Antibody mutants against a mycobacterial immunity protein

The target is an immunity protein 35 domain-containing protein from Mycobacterium.

Target sequence: MNKIDFDEARRRAIHTIRELAEKGRLSDLMIVDMAIVETQEAWYFPYDAVAFVLNGDISAALAGNVPVKVPKDGSALTYEAPK

Starting antibody Fv, numbered sequentially along each chain: VH: EVQLVQSGAEVKKPGSSVKVSCKASGGIFSDYAISWVRQAPGQGLEWMGVIDLLLGFTDYAQKFQGRVTITADESTSTAYMELSSLRSEDTAVYYCARSLFVFRPAILLYWGQGTLVTVSS VL: NFMLTQPHSVSESPGKTVTISCTRSSGNIRTSPVQWYQQRPGSAPTTVIYRHKERASGVPDRFSGSIDSSSNSASLTISGLKTEDEADYYCQSSIRFRFLVVFGGGTKLTVL

The two are predicted to dock like this:
């Protein structure tokens, strides 16, 4: 039984990457919507620097960052690439 | 100033395991990722896996999946790589490397001095 | 997954300029930052260039990095070659949204 929908999951992912950008002293981050993956149990929200995604600034690009995984049952989110 | 100091050289028999340590200083240990990279004699660099304490994940190269375990002890600022079921082909220098900074864990900026592991009968 | 291909060796005289190429087999070179590592004989690697073109601390400005989307490659350029630059050089990149580190095969630079 899903406890949260996609819009709520996406909001949680956005809030999380904003907090991580502040902690890491990075420029703004955004979800890369075209790369979102949905499984039976979770959504996976990939993210990258706004300057790279929107303006093509290669020097701003992240490296090795795995997506935010948001479980559909509403349990705590994690960082994980889909299998 | 970032420093990564690894444990000393080891000689192992086939079928045994080795655990190499990597003590990090400089910066906040849990803000970075530690990768393990090995180099067999006369060969290039080969990535083995990573632990990212900030984001809370561990991942391994397919070749080493099932034989390698990477862990960390935040209280001692030390990462560990354990490789099991050793073979002669595992003879190599093993390096730890610390990432640049948050969300760029695949950019290796600082390197340990290396640990020679020799596997022989 | 992809491979990074480097020439096996390059050589050049002191004072001259050398360029070491790093060609990505699949996917766009622009999708992940490229790093360059220097390894002198008997020593651990050290980072020379990261994020395509940024020099690591203490690296002389005669070292530079670039990318070329049309050839899907990155390059390390060393001008004013010195005998101390004699080393193996590795490029490195990763796959987007996944922690997967890929090294090039390495290039032995000889300074004649």

All structures and all effects of mutations are inferred from computer predictions, not measured.

What happens when heavy A106F puts an aromatic ring into CDR-H3? The mutation is predicted to be severely damaging. In the starting design, the alanine rests against target A63, and their backbones share a hydrogen bond. The mutant cannot be placed reliably on the target, so its contacts are unknown, but such a close approach probably leaves little room for a ring.

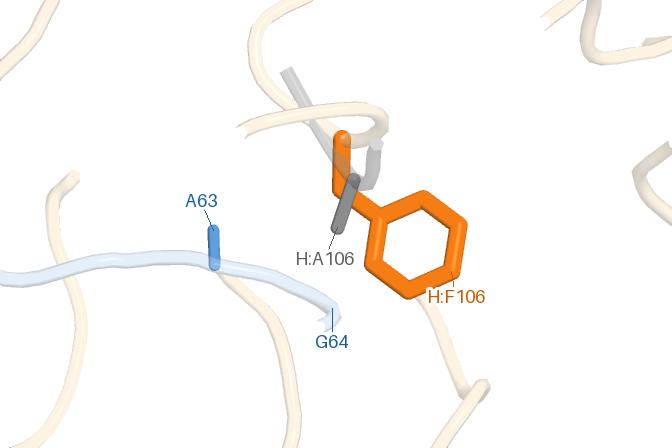
Heavy A106F near target A63 and G64, with the old side chain in gray, the new one in orange and target residues in blue. The close-ups each come from a single predicted structure, whose polar contacts are dashed; only those that persist from model to model count as bonds in the text.

How does light F97V, in CDR-L3, compare with the starting design? It is a far poorer predicted binder. The phenylalanine covers a nonpolar patch formed by target V32, A35 and P46, whereas valine meets target P82 instead. Neighboring light R98 also loses its hydrogen bond to the target P82 backbone. Valine is hydrophobic too, but seems too short to cover the patch.

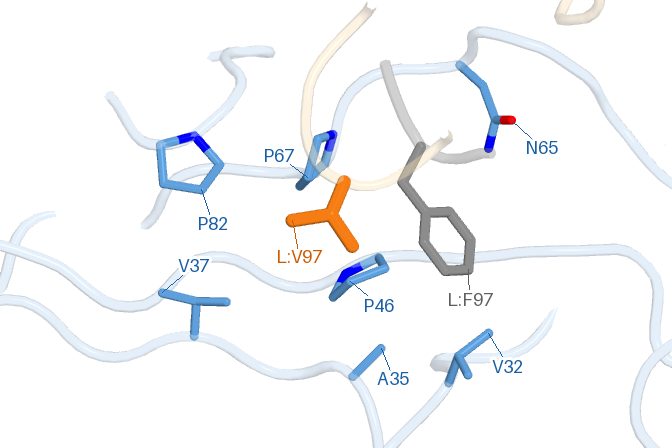
Light F97V with target V32, A35, P46 and P82.

What does heavy I107P do in CDR-H3? It is predicted to impair binding. Isoleucine touches target A63, while proline makes no lasting contact, and heavy R104 loses its hydrogen bonds to the backbone of target A60 and A61. Proline restricts backbone geometry, so it may shift the surrounding loop.

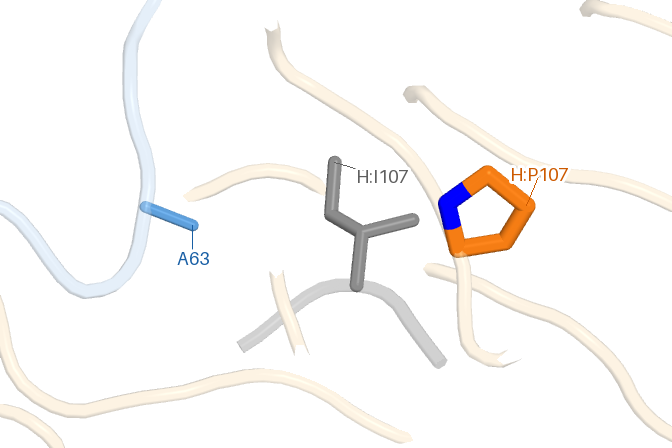
Heavy I107P beside target A63.

What if light F97S makes that CDR-L3 position small and polar? The predicted effect is very harmful. No dependable arrangement of the complex emerges, but serine presumably has too little nonpolar surface to replace the ring against target V32, A35 and P46.

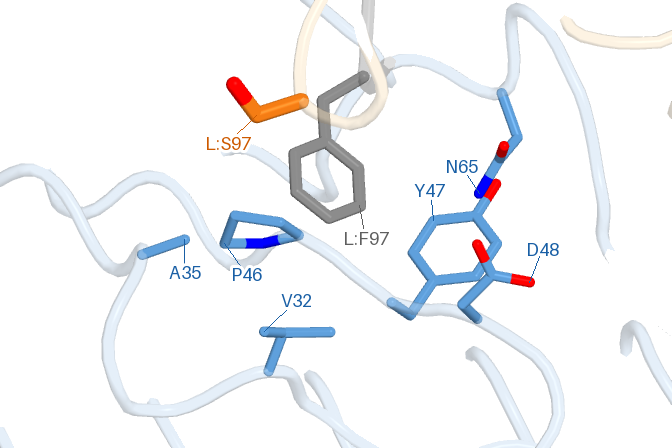
Light F97S with target V32, A35 and P46.

How does reversing a CDR-L3 charge with light R96E turn out? This mutant is a poorer predicted binder than the starting design. Arginine forms a salt bridge with target D48, and glutamate finds no steady partner. It carries the same negative charge as the aspartate, so the missing bridge is a likely cause.

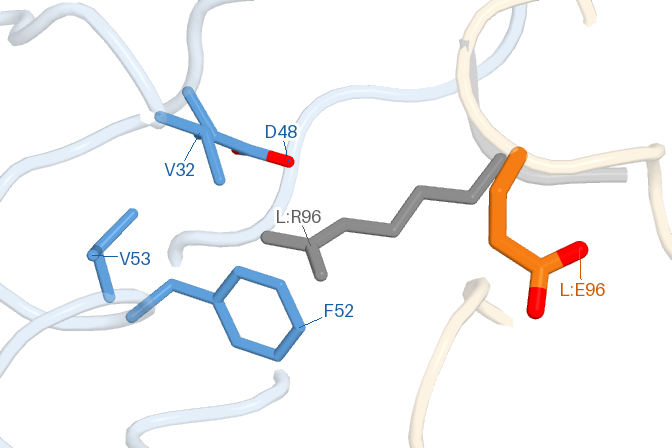
Light R96E near target D48, F52 and V53.

What comes of shortening a CDR-H3 arginine with heavy R104S? The mutation is predicted to improve binding, and this mutant becomes the incumbent, the best design so far and the base for further changes. Arginine lies against target L62 and hydrogen bonds to the backbone of target A60 and A61. Serine bonds to the backbone of target A63 instead. Elsewhere, light F97 gains contact with target P67, and framework residue light I67 with target I58. The short side chain may let the antibody settle more closely around this target loop.

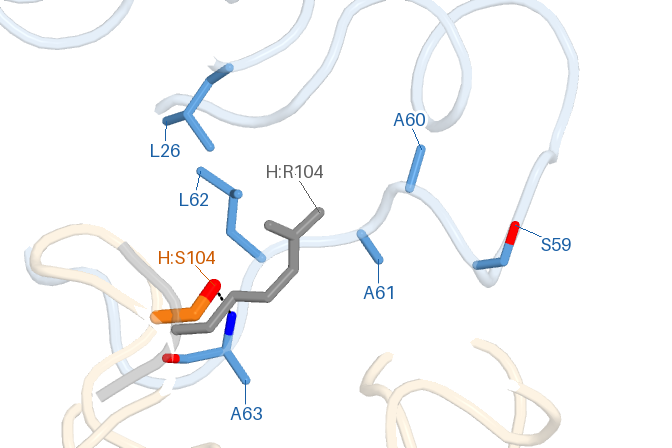
Heavy R104S alongside target A60, A61, L62 and A63.

Can the amide of light F97Q stand in for the ring? It is predicted to impair binding greatly. Glutamine still reaches target A35 and P46 but gives up target V32 and P67. A salt bridge between heavy D31 and target K23 also disappears, as does the contact of light I67 with target I58. A flexible, polar chain appears to be a poor match for this nonpolar patch.

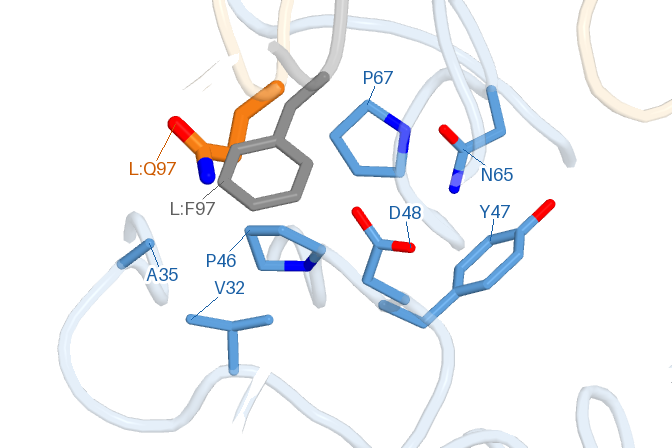
Light F97Q with target V32, A35, P46 and P67.

How does glutamine fare in CDR-H2, as heavy L55Q? It is predicted to be tolerated, with no clear gain, so the incumbent keeps its leucine. Both side chains lean against target Y79, which suggests that this contact does not demand a strictly hydrophobic partner.

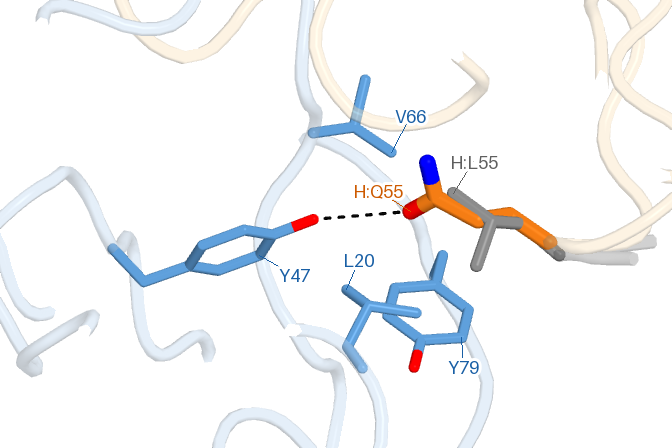
Heavy L55Q near target L20 and Y79.

What about replacing the other CDR-L3 phenylalanine, with light F99Q? The mutation is predicted to be harmless but no improvement, and it is not kept. Glutamine sits against target G64 just as the ring does. The same heavy D31 and light I67 contacts vanish as with light F97Q, hinting that their loss is not the main reason that mutant suffers.

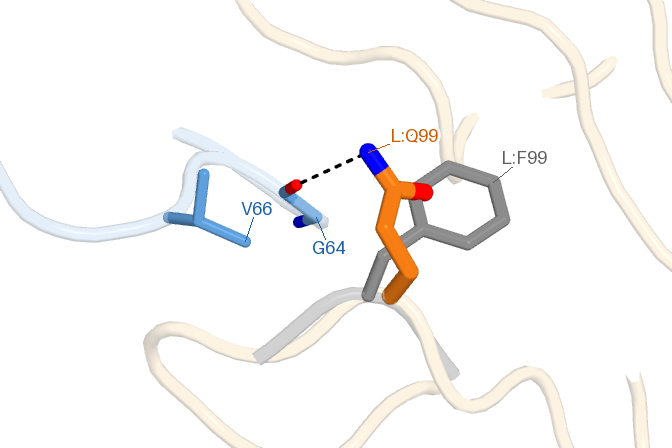
Light F99Q beside target G64 and V66.

Does a long hydrophobic side chain, introduced by light F97M, suit the nonpolar patch? The mutant is a much poorer predicted binder than the incumbent. Methionine holds on to target A35 and P46 but misses target V32 and P67. Taken with valine, serine and glutamine, this suggests that the patch needs the breadth and rigid shape of the ring as well as its hydrophobicity.

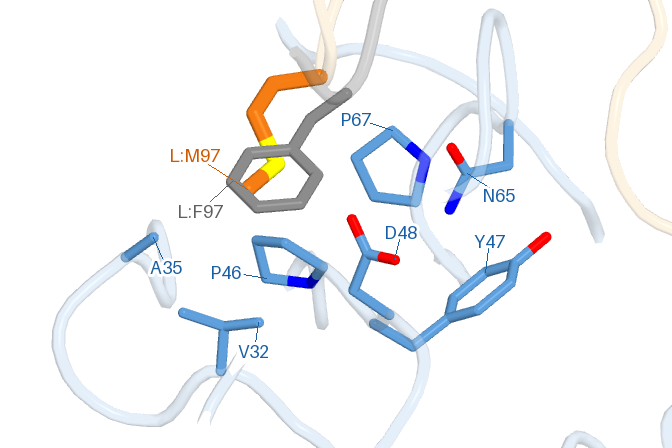
Light F97M with target V32, A35, P46 and P67.

What is the effect of a polar ring in CDR-H3, from heavy A106H? It is predicted to be highly damaging. Histidine preserves both the packing and the backbone hydrogen bond with target A63, and even adds contact with target G64. Other contacts rearrange, however: light P33 trades target L62 for I58, and light R51 gains a hydrogen bond to the backbone of target A61. As with phenylalanine here, the likeliest reading is that extra bulk disturbs a tight fit.

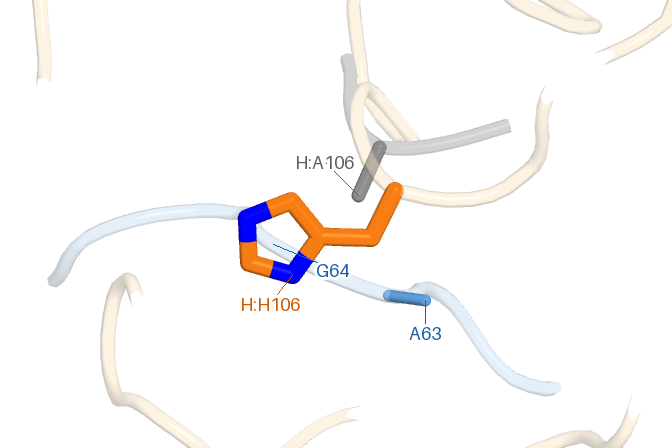
Heavy A106H next to target A63 and G64.

What happens when light F99S trims a CDR-L3 ring down to serine? This is predicted to be advantageous, and it joins heavy R104S in the incumbent. Where phenylalanine presses against target G64, serine only grazes target G64 and V66. Heavy L55 picks up target L20, while light I67 loses target I58 and light F97 loses target P67. These contacts do not readily explain the gain, though the neutral result with glutamine hints that small size matters more than polarity.

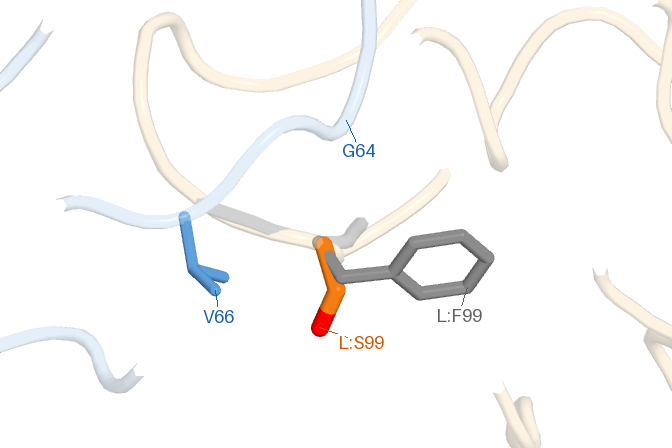
Light F99S beside target G64 and V66.

Does adding a hydroxyl in CDR-H3 with heavy F103Y matter? Predicted binding is about the same, and the incumbent stands. Phenylalanine nestles among target L20, L26, L29 and L62. Tyrosine keeps the first two and touches target G24 in place of the others, so this leucine cluster seems to accept either ring.

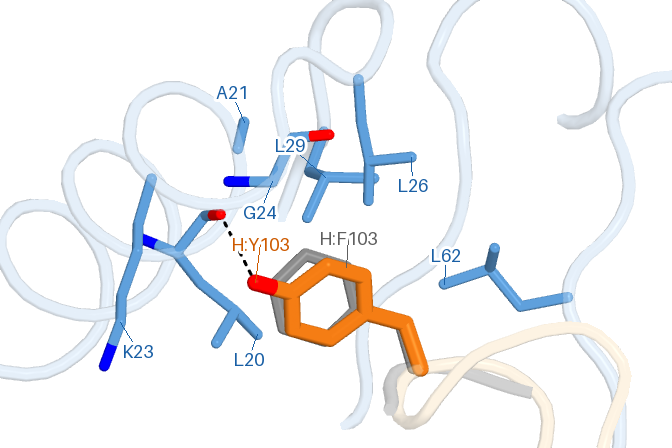
Heavy F103Y among target L20, G24, L26, L29 and L62.

How does an uncharged side chain do opposite target D48, in light R96L? The mutation is predicted to be harmful. The salt bridge is gone, leucine makes no consistent contact, and a new contact between light H52 and target S59 does not compensate. Since leucine and glutamate both fall short, the positive charge is probably what counts.

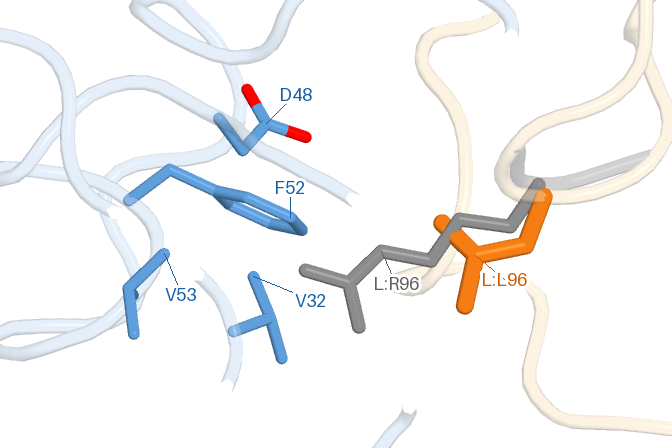
Light R96L near target V32, D48 and F52.

What follows from exchanging one basic residue for another in CDR-L2, with light R51K? The swap is predicted to be neutral and is not carried forward. Lysine loses arginine's packing against target S59 but still donates a hydrogen bond to that residue's backbone, which may be the main job of this position. Light R30 and light I67 also gain contact with target I58.

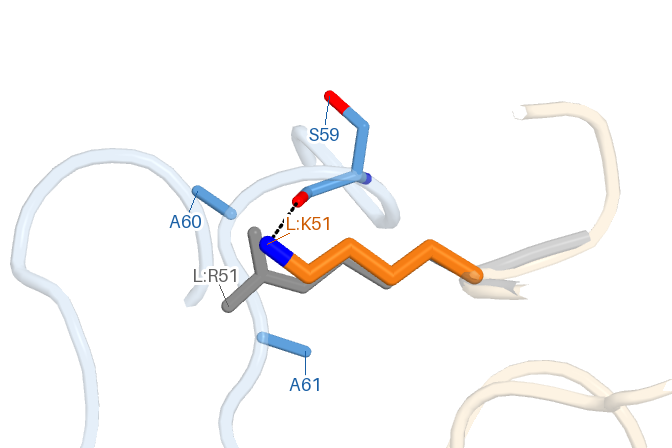
Light R51K alongside target S59, A60 and A61.

What does light T31N do in CDR-L1, at the rim of the interface? It is predicted to be helpful, and the mutant becomes the incumbent. Threonine and asparagine both merely brush target F52, so direct contact does not explain the result. Light R30 and light I67 gain contact with target I58, and the backbone of light R51 forms a hydrogen bond to target S59. The benefit may be indirect, although the same target I58 contacts appear with light R51K without any gain.

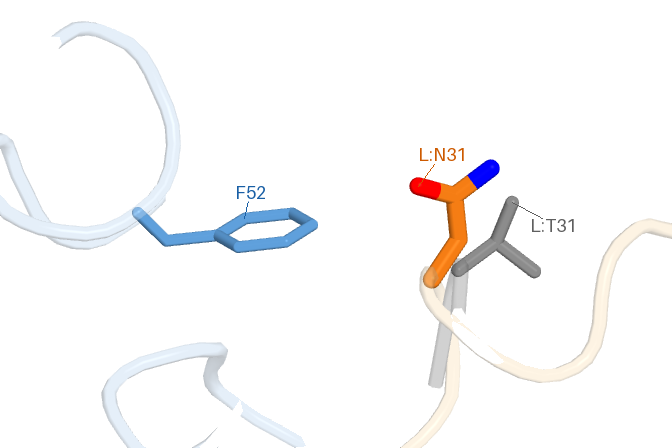
Light T31N near target F52.

The best design overall carries heavy R104S, light F99S and light T31N. It is a far better predicted binder than the starting design, and its interface is modelled with confidence.

Final sequence: VH: EVQLVQSGAEVKKPGSSVKVSCKASGGIFSDYAISWVRQAPGQGLEWMGVIDLLLGFTDYAQKFQGRVTITADESTSTAYMELSSLRSEDTAVYYCARSLFVFSPAILLYWGQGTLVTVSS VL: NFMLTQPHSVSESPGKTVTISCTRSSGNIRNSPVQWYQQRPGSAPTTVIYRHKERASGVPDRFSGSIDSSSNSASLTISGLKTEDEADYYCQSSIRFRSLVVFGGGTKLTVL

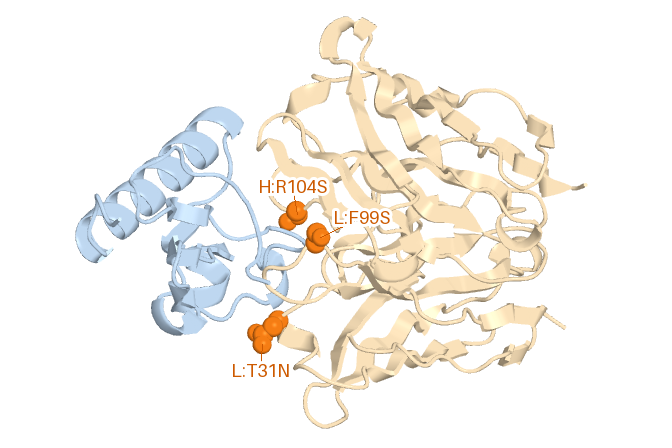
The whole final complex, with the target in pale blue, the antibody in pale orange and the side chains of heavy S104, light N31 and light S99 as orange spheres.

The predictions favor a binder that fits closely around the target loop from A61 to G64. That means alanine at heavy 106, sharing a backbone hydrogen bond with target A63, serine at heavy 104 bonding to the same residue, and isoleucine at heavy 107 resting against it. Two aromatic side chains cover nonpolar patches: phenylalanine at light 97 on target V32, A35, P46 and P67, and phenylalanine or tyrosine at heavy 103 in the leucine cluster. Arginine at light 96 pairs with target D48, and either arginine or lysine at light 51 serves the backbone of target S59.

Where contact is lighter, the predictions prefer serine at light 99 and asparagine at light 31, while heavy 55 accepts leucine or glutamine. They argue against proline at heavy 107 and against losing the positive charge at light 96, and most strongly against adding bulk at heavy 106 or giving up the ring at light 97.